# Design review: a minibinder for a Liberibacter nuclease family protein

The target is a PD-(D/E)XK nuclease family protein from Liberibacter.

Target sequence: MFYKKHILVSGRIDQISISQKNIFIFEYKTHHHVPEEIECIPSSHIAQLSIYEKILKDSYPDKSLTCLLIYVSQPKIFIIPQDKLNKAFAEIETTIS

Starting binder: SSEYDELIKELLDELAEALAKFDDYDENDPDSIKRLIRILKRVFRRAIIRFARSADYSDEEREKLEEKAENLVVIVASPQ

Backbone model:
């Protein structure tokens, strides 16, 4: 059930948790500058998660996805809202046409 | 940094295992979100305690690590 793997031809996911209805994607960051709020998270970190989510959604279209961004230094965990992930991926699509 | 590499591995393994059992998670249910936060805090603390016991840390170092886990902040934004 629990599955640790590199989902990797072009990207790396630190860890995922897969159940029948849900996938949780974990991404951790080690640097000591920790955003105070979701709006302060660097756009590159959100973009990275949006790509991972797209890859998994293509493989598991029936499962719900939730992204957790873990800043280990404080510590702090953000549960990233889906609208923020969708917006970030749309911006990536625009760039690569 | 590297001082947390083994702790981070233990944390992620425990989180993935615990959340795989949380198949009825519903991001639109506030009680479900509270359960998720409770799981995150519990797993974080347990992983740190297990790691600290398996490593050659002093009692003072273990206490600092455990305090760090208890100070975990989980941030959720409301969907718009």
């Amino acid at each position: 059930m629990f599955y640790k793997k590199h989902i990797l031809v072009s990207g790396r996911i630190d860890q995922i948790s897969i159940s029948q209805k849900n996938i949780f994607i974990f991404e951790y960051k080690t640097h000591h500058h920790v955003p105070e709020e979701i709006e302060c998270i660097p756009s590159s970190h959100i973009a990275q998660l949006s790509i991972y989510e797209k890859i998994l959604k293509d493989s598991y279209p029936d499962k719900s996805l939730t992204c957790l961004l873990i800043y280990v230094s404080q510590p702090k965990i953000f549960i990233i809202p889906q609208d923020k992930l969708n917006k970030a991926f749309a911006e990536i699509e625009t760039t690569i046409s | 940094s590297s001082e947390y590499d083994e702790l981070i591995k233990e944390l992620l393994d425990e989180l993935a295992e615990a959340l795989a059992k949380f198949d009825d998670y519903d991001e639109n249910d506030p009680d479900s979100i509270k359960r998720l936060i409770r799981i995150l805090k519990r797993v974080f603390r347990r992983a740190i305690i297990r790691f600290a016991r398996s490593a050659d840390y002093s009692d003072e170092e273990r206490e600092k690590l455990e305090e760090k886990a208890e100070n975990l902040v989980v941030i959720v934004a409301s969907p718009q």

All structures and effects on binding described here are computed predictions, not measurements.

## 1. A16V and Q80L

Binder A16, in helix 1, rests against target Q15 and S17, while loop residue Q80 only grazes target D83. Predicted recognition of the target is intact in this mutant. V16 keeps a backbone hydrogen bond to target S17 but loses the packing, and L80 finds no lasting partner. Neither change is kept.

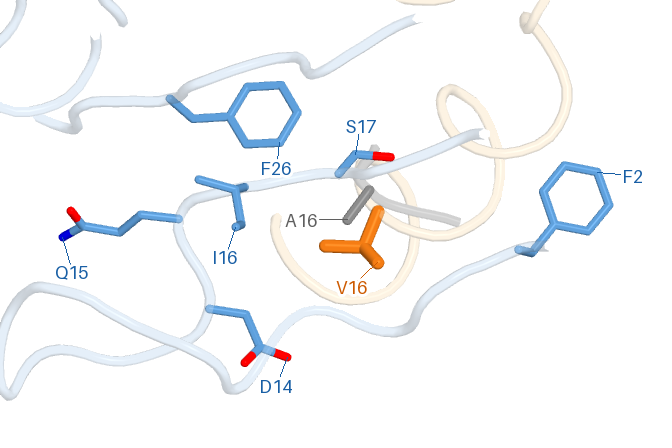
A16V near target Q15, S17 and F26, with the old side chain gray, the new one orange and target residues blue. These views use one predicted model apiece and draw its polar contacts as dashes; a bond that most other predictions lack is treated as absent in the text.

## 2. A20F and L40Q

The backbone of binder A20, in helix 1, hydrogen-bonds to target S17, and L40, in helix 2, touches target I77. Relative to the starting design, the mutant probably binds far worse, and it is dropped. It has no reliable modelled placement, so contacts cannot explain the loss. A crowded ring or a polar amide on a hydrophobic patch could each be responsible.

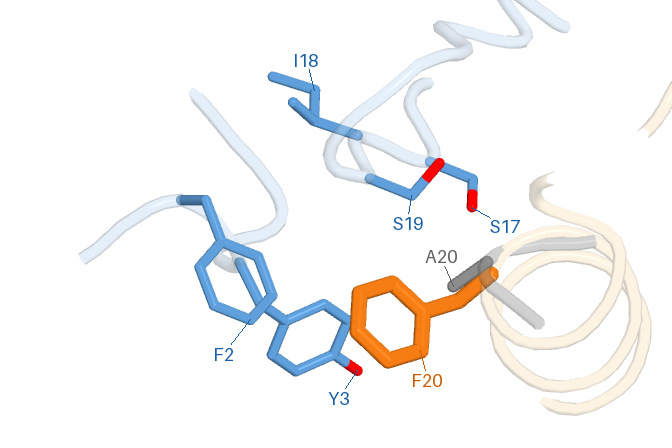
A20F with target Y3, S17 and I18.

## 3. D13W and A77V

Binder D13, in helix 1, hydrogen-bonds to target Q15, and loop residue A77 brushes target I38, I79 and P81. The mutant is predicted to bind about as tightly, and is not kept. W13 trades the hydrogen bond for packing against target K4, while V77 takes over target I38 from binder I75. These exchanges may cancel out.

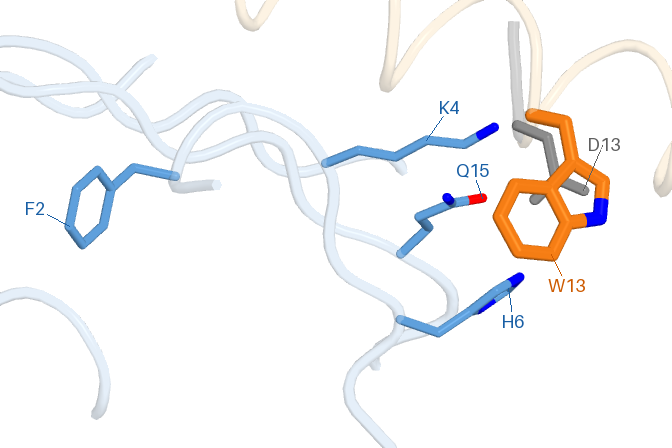
D13W near target K4 and Q15.

## 4. A20K and Y25F

Binder A20 bonds to target S17 through its backbone. Binder Y25, in a loop, lies against target N22, F24 and T66, with a backbone hydrogen bond to N22. In the model, the pair appears to compromise binding, and it is dropped. K20 keeps its backbone bond, whereas F25 keeps its packing but loses the bond to target N22. That may loosen the loop, though the lysine could also contribute.

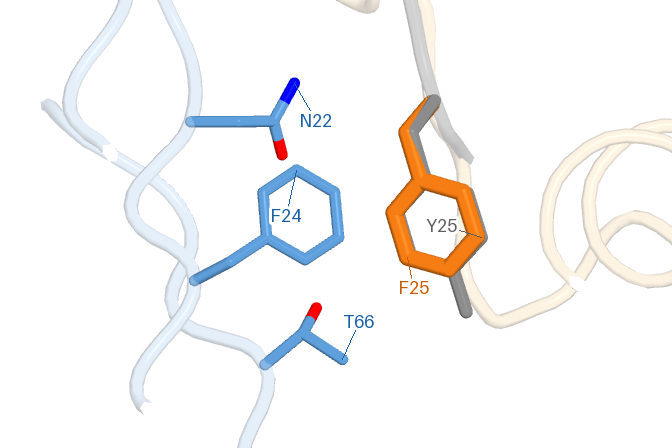
Y25F among target N22, F24 and T66.

## 5. I8F and Y25F

Binder I8, in helix 1, touches target Y28, and Y25 sits against target N22, F24 and T66. Predicted affinity is lower than for the starting design, which stands. F8 contacts target V72 in place of Y28, and F25 again loses the bond to target N22. Two weaker mutants sharing Y25F cast suspicion on it, although neither isolates it.

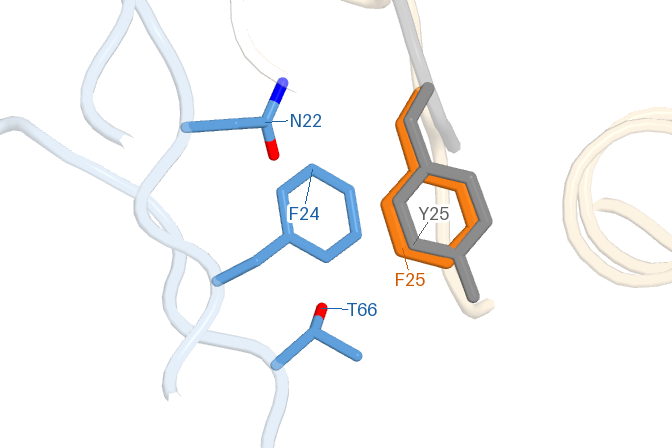
Y25F beside target N22, F24 and T66.

## 6. I8A and F44W

Binder I8 contacts target Y28, and F44, in helix 2, contacts target P75. Predicted recognition is better, making this the best design so far, and both changes carry forward. A8 still touches target Y28, while W44 spans target V72 and P75. The smaller residue may let helix 1 settle, or the broader ring may cover more hydrophobic surface; this mutant cannot separate the two.

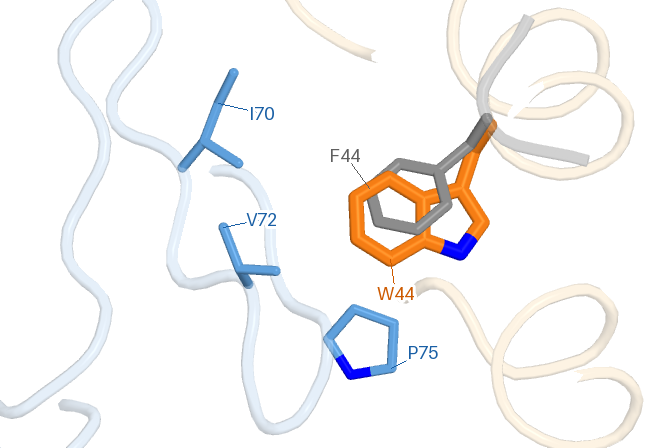
F44W near target I70, V72 and P75.

## 7. W44Y and V74I

Binder W44 covers target V72 and P75, and V74, on the binder's strand, meets target I79. Relative to the best design so far, the mutant probably binds the same, and it is set aside. Y44 keeps target P75 and swaps packing on target V72 for a hydrogen bond to its backbone, perhaps an even trade. I74 stays on target I79, while binder D13 loses its bond to target Q15.

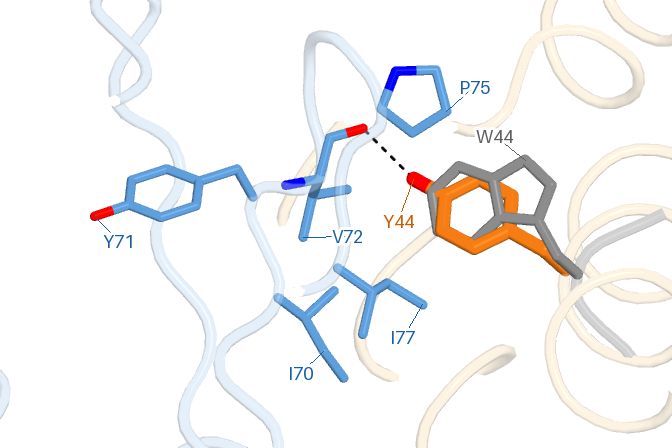
W44Y near target V72 and P75.

## 8. E27Q

Binder loop residue E27 only skims target L65, T66 and Q82. The mutant is expected to bind with about unchanged tightness, so E27 stays. Q27 hydrogen-bonds to target S64 and the backbone of target L65, but these bonds may merely replace ones to water.

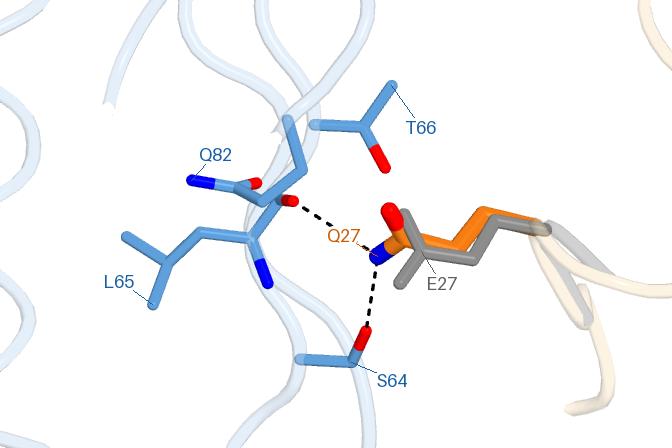
E27Q beside target S64, L65, T66 and Q82.

## 9. L15M

Binder L15, in helix 1, leans on target F26. The change appears neutral in the model and is not adopted. M15 touches the same ring, suggesting that either hydrophobic side chain covers it adequately.

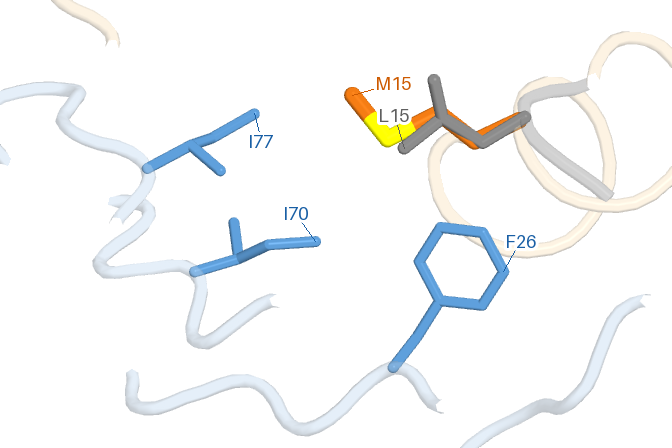
L15M with target F26, I70 and I77.

## 10. W44F and V76A

Binder W44 lies on target V72 and P75, while strand residue V76 scarcely reaches target I79. Predicted affinity is similar to that of the best design so far, which stands. F44 retains only target P75, and A76 packs against target I79. Unless A76 compensates, tryptophan's extra reach matters little, so the earlier gain cannot simply be credited to F44W.

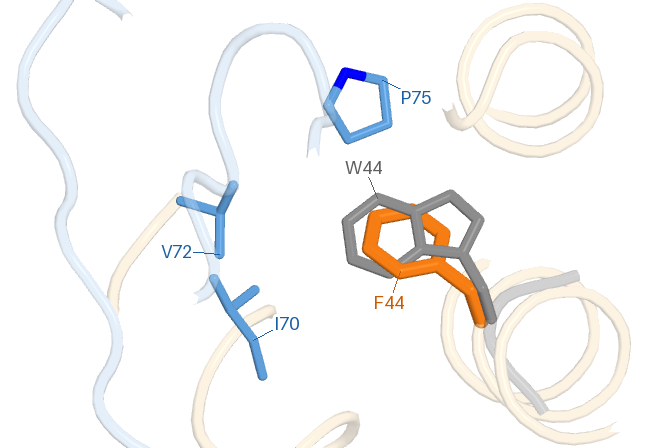
W44F near target I70, V72 and P75.

## 11. L72F and I75L

Binder L72, just before the strand, nestles against target P75, K76 and I77. Binder I75, within it, touches target K76 and F78 and pairs backbones with target I77 and I79. Predicted recognition is poorer, and both changes are dropped. L75 preserves its contacts, but F72 keeps only target P75, and binder V73 loses its backbone bond to that proline. The rigid ring may disturb the strand pairing, though I75L could share the cost.

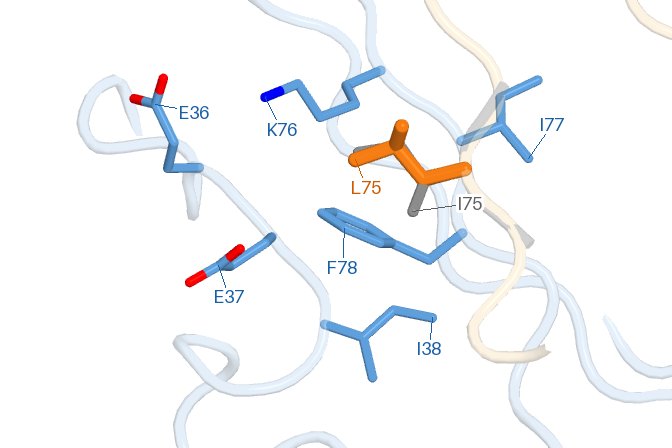
I75L alongside target K76, I77 and F78.

## 12. L15M and V74I

Binder L15 touches target F26, and V74 touches target I79. Relative to the best design so far, this mutant probably binds the same, and it is not kept. Both new residues retain their partners, as might be expected of conservative hydrophobic changes. Binder L40 shifts from target I77 to L68.

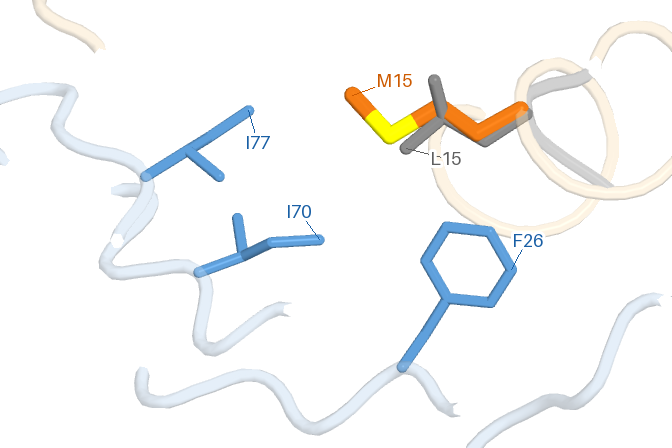
L15M near target F26, I70 and I77.

## 13. A20L and V74I

Binder A20 offers target S17 only a backbone hydrogen bond, and V74 rests on target I79. The mutant is predicted to bind more tightly, and both changes enter the best design so far. L20 replaces the bond with packing against target S17, and binder A16 gains target F26. Binder E27 reaches target P81, though it also nears the like charge of target D83. Because I74 keeps the same partner and featured in two neutral mutants, leucine's added packing is the likelier cause, but it is not isolated.

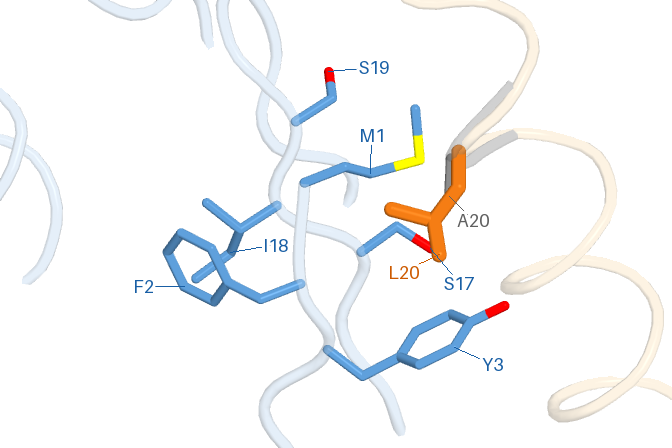
A20L near target Y3, S17 and I18.

## 14. K68M

Binder K68, in helix 3, hydrogen-bonds to the backbone of target S73 and touches target P75. In the model, this single change appears to boost binding, and it carries forward. M68 gives up those contacts to pack against target V72, while binder W44 gains target I70 and I77. An uncharged side chain probably suits this hydrophobic patch because it avoids the cost of stripping water from lysine.

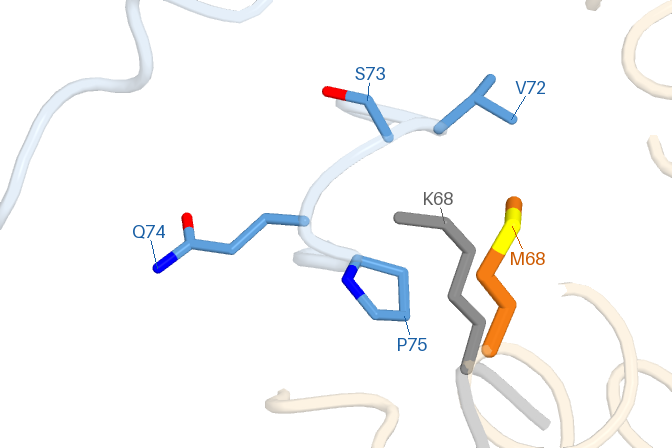
K68M beside target V72, S73 and P75.

## 15. D5E and K64R

Binder D5, in helix 1, hydrogen-bonds to target Y28, and K64, in helix 3, has no persistent target contact. Predicted affinity is similar to that of the best design so far, so neither change is kept. E5 bonds to and packs against target Y28 and T30, R64 bonds to the backbone of target S73, and binder D13 forms a salt bridge with target K4. Ordering flexible polar side chains may cost as much as these contacts return.

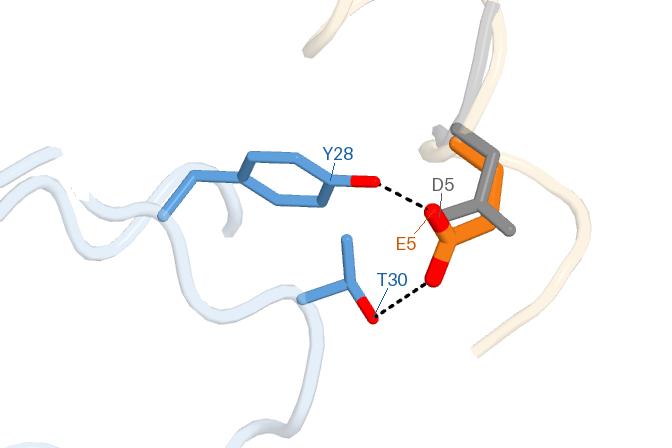
D5E beside target Y28 and T30.

## 16. K64R

Binder K64, which lacks a regular target partner, now changes alone. Predicted recognition is about the same, and lysine stays. R64 again bonds to the backbone of target S73, suggesting that this bond adds little.

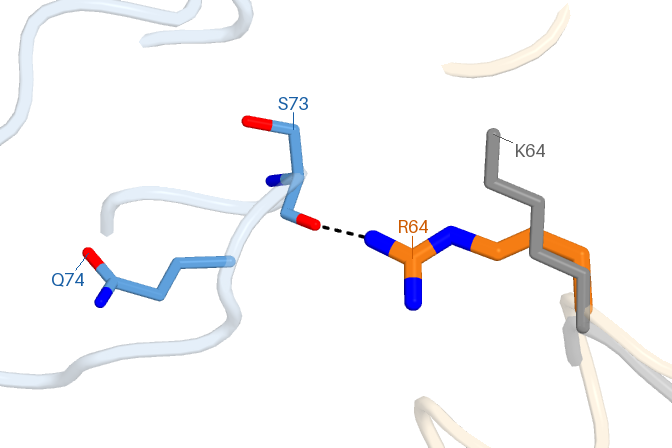
K64R near target S73 and Q74.

## What this target wants from a binder

The best design overall carries I8A, A20L, F44W, K68M and V74I. It is predicted to bind far better than the start, with a confidently modelled interface.

Final binder: SSEYDELAKELLDELAEALLKFDDYDENDPDSIKRLIRILKRVWRRAIIRFARSADYSDEEREKLEEMAENLVIIVASPQ

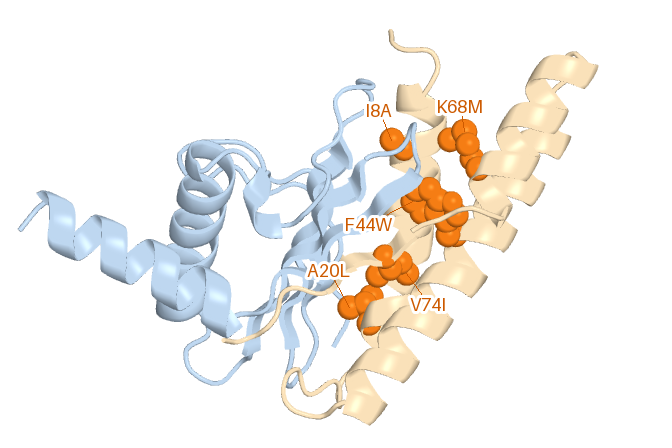
The final complex, with the target pale blue, the binder pale orange and side chains that differ from the start as orange spheres.

The predictions favor hydrophobic cover across the target's strands. Binder L12, L15, A16, L19 and L36 together cover target F24, F26 and Y28, while binder L40, W44 and M68 cover target L68, I70, V72, P75, I77 and I79. Binder V73, I75 and A77 pair backbones with the target stretch from P75 to I79, and binder D23 and Y25 hold target S19 through N22 with hydrogen bonds.

On the binder, the clearest preference is for methionine over lysine at 68. Paired changes suggest a small residue at 8, leucine at 20 and an aromatic ring at 44, where F, Y and W all appear workable. Conservative hydrophobic changes are tolerated at 15 and 74.

The predictions argue against Y25F in either pairing, L72F with I75L, and above all A20F with L40Q. Extra hydrogen bonds from binder positions 5, 27 and 64 bring no clear predicted gain.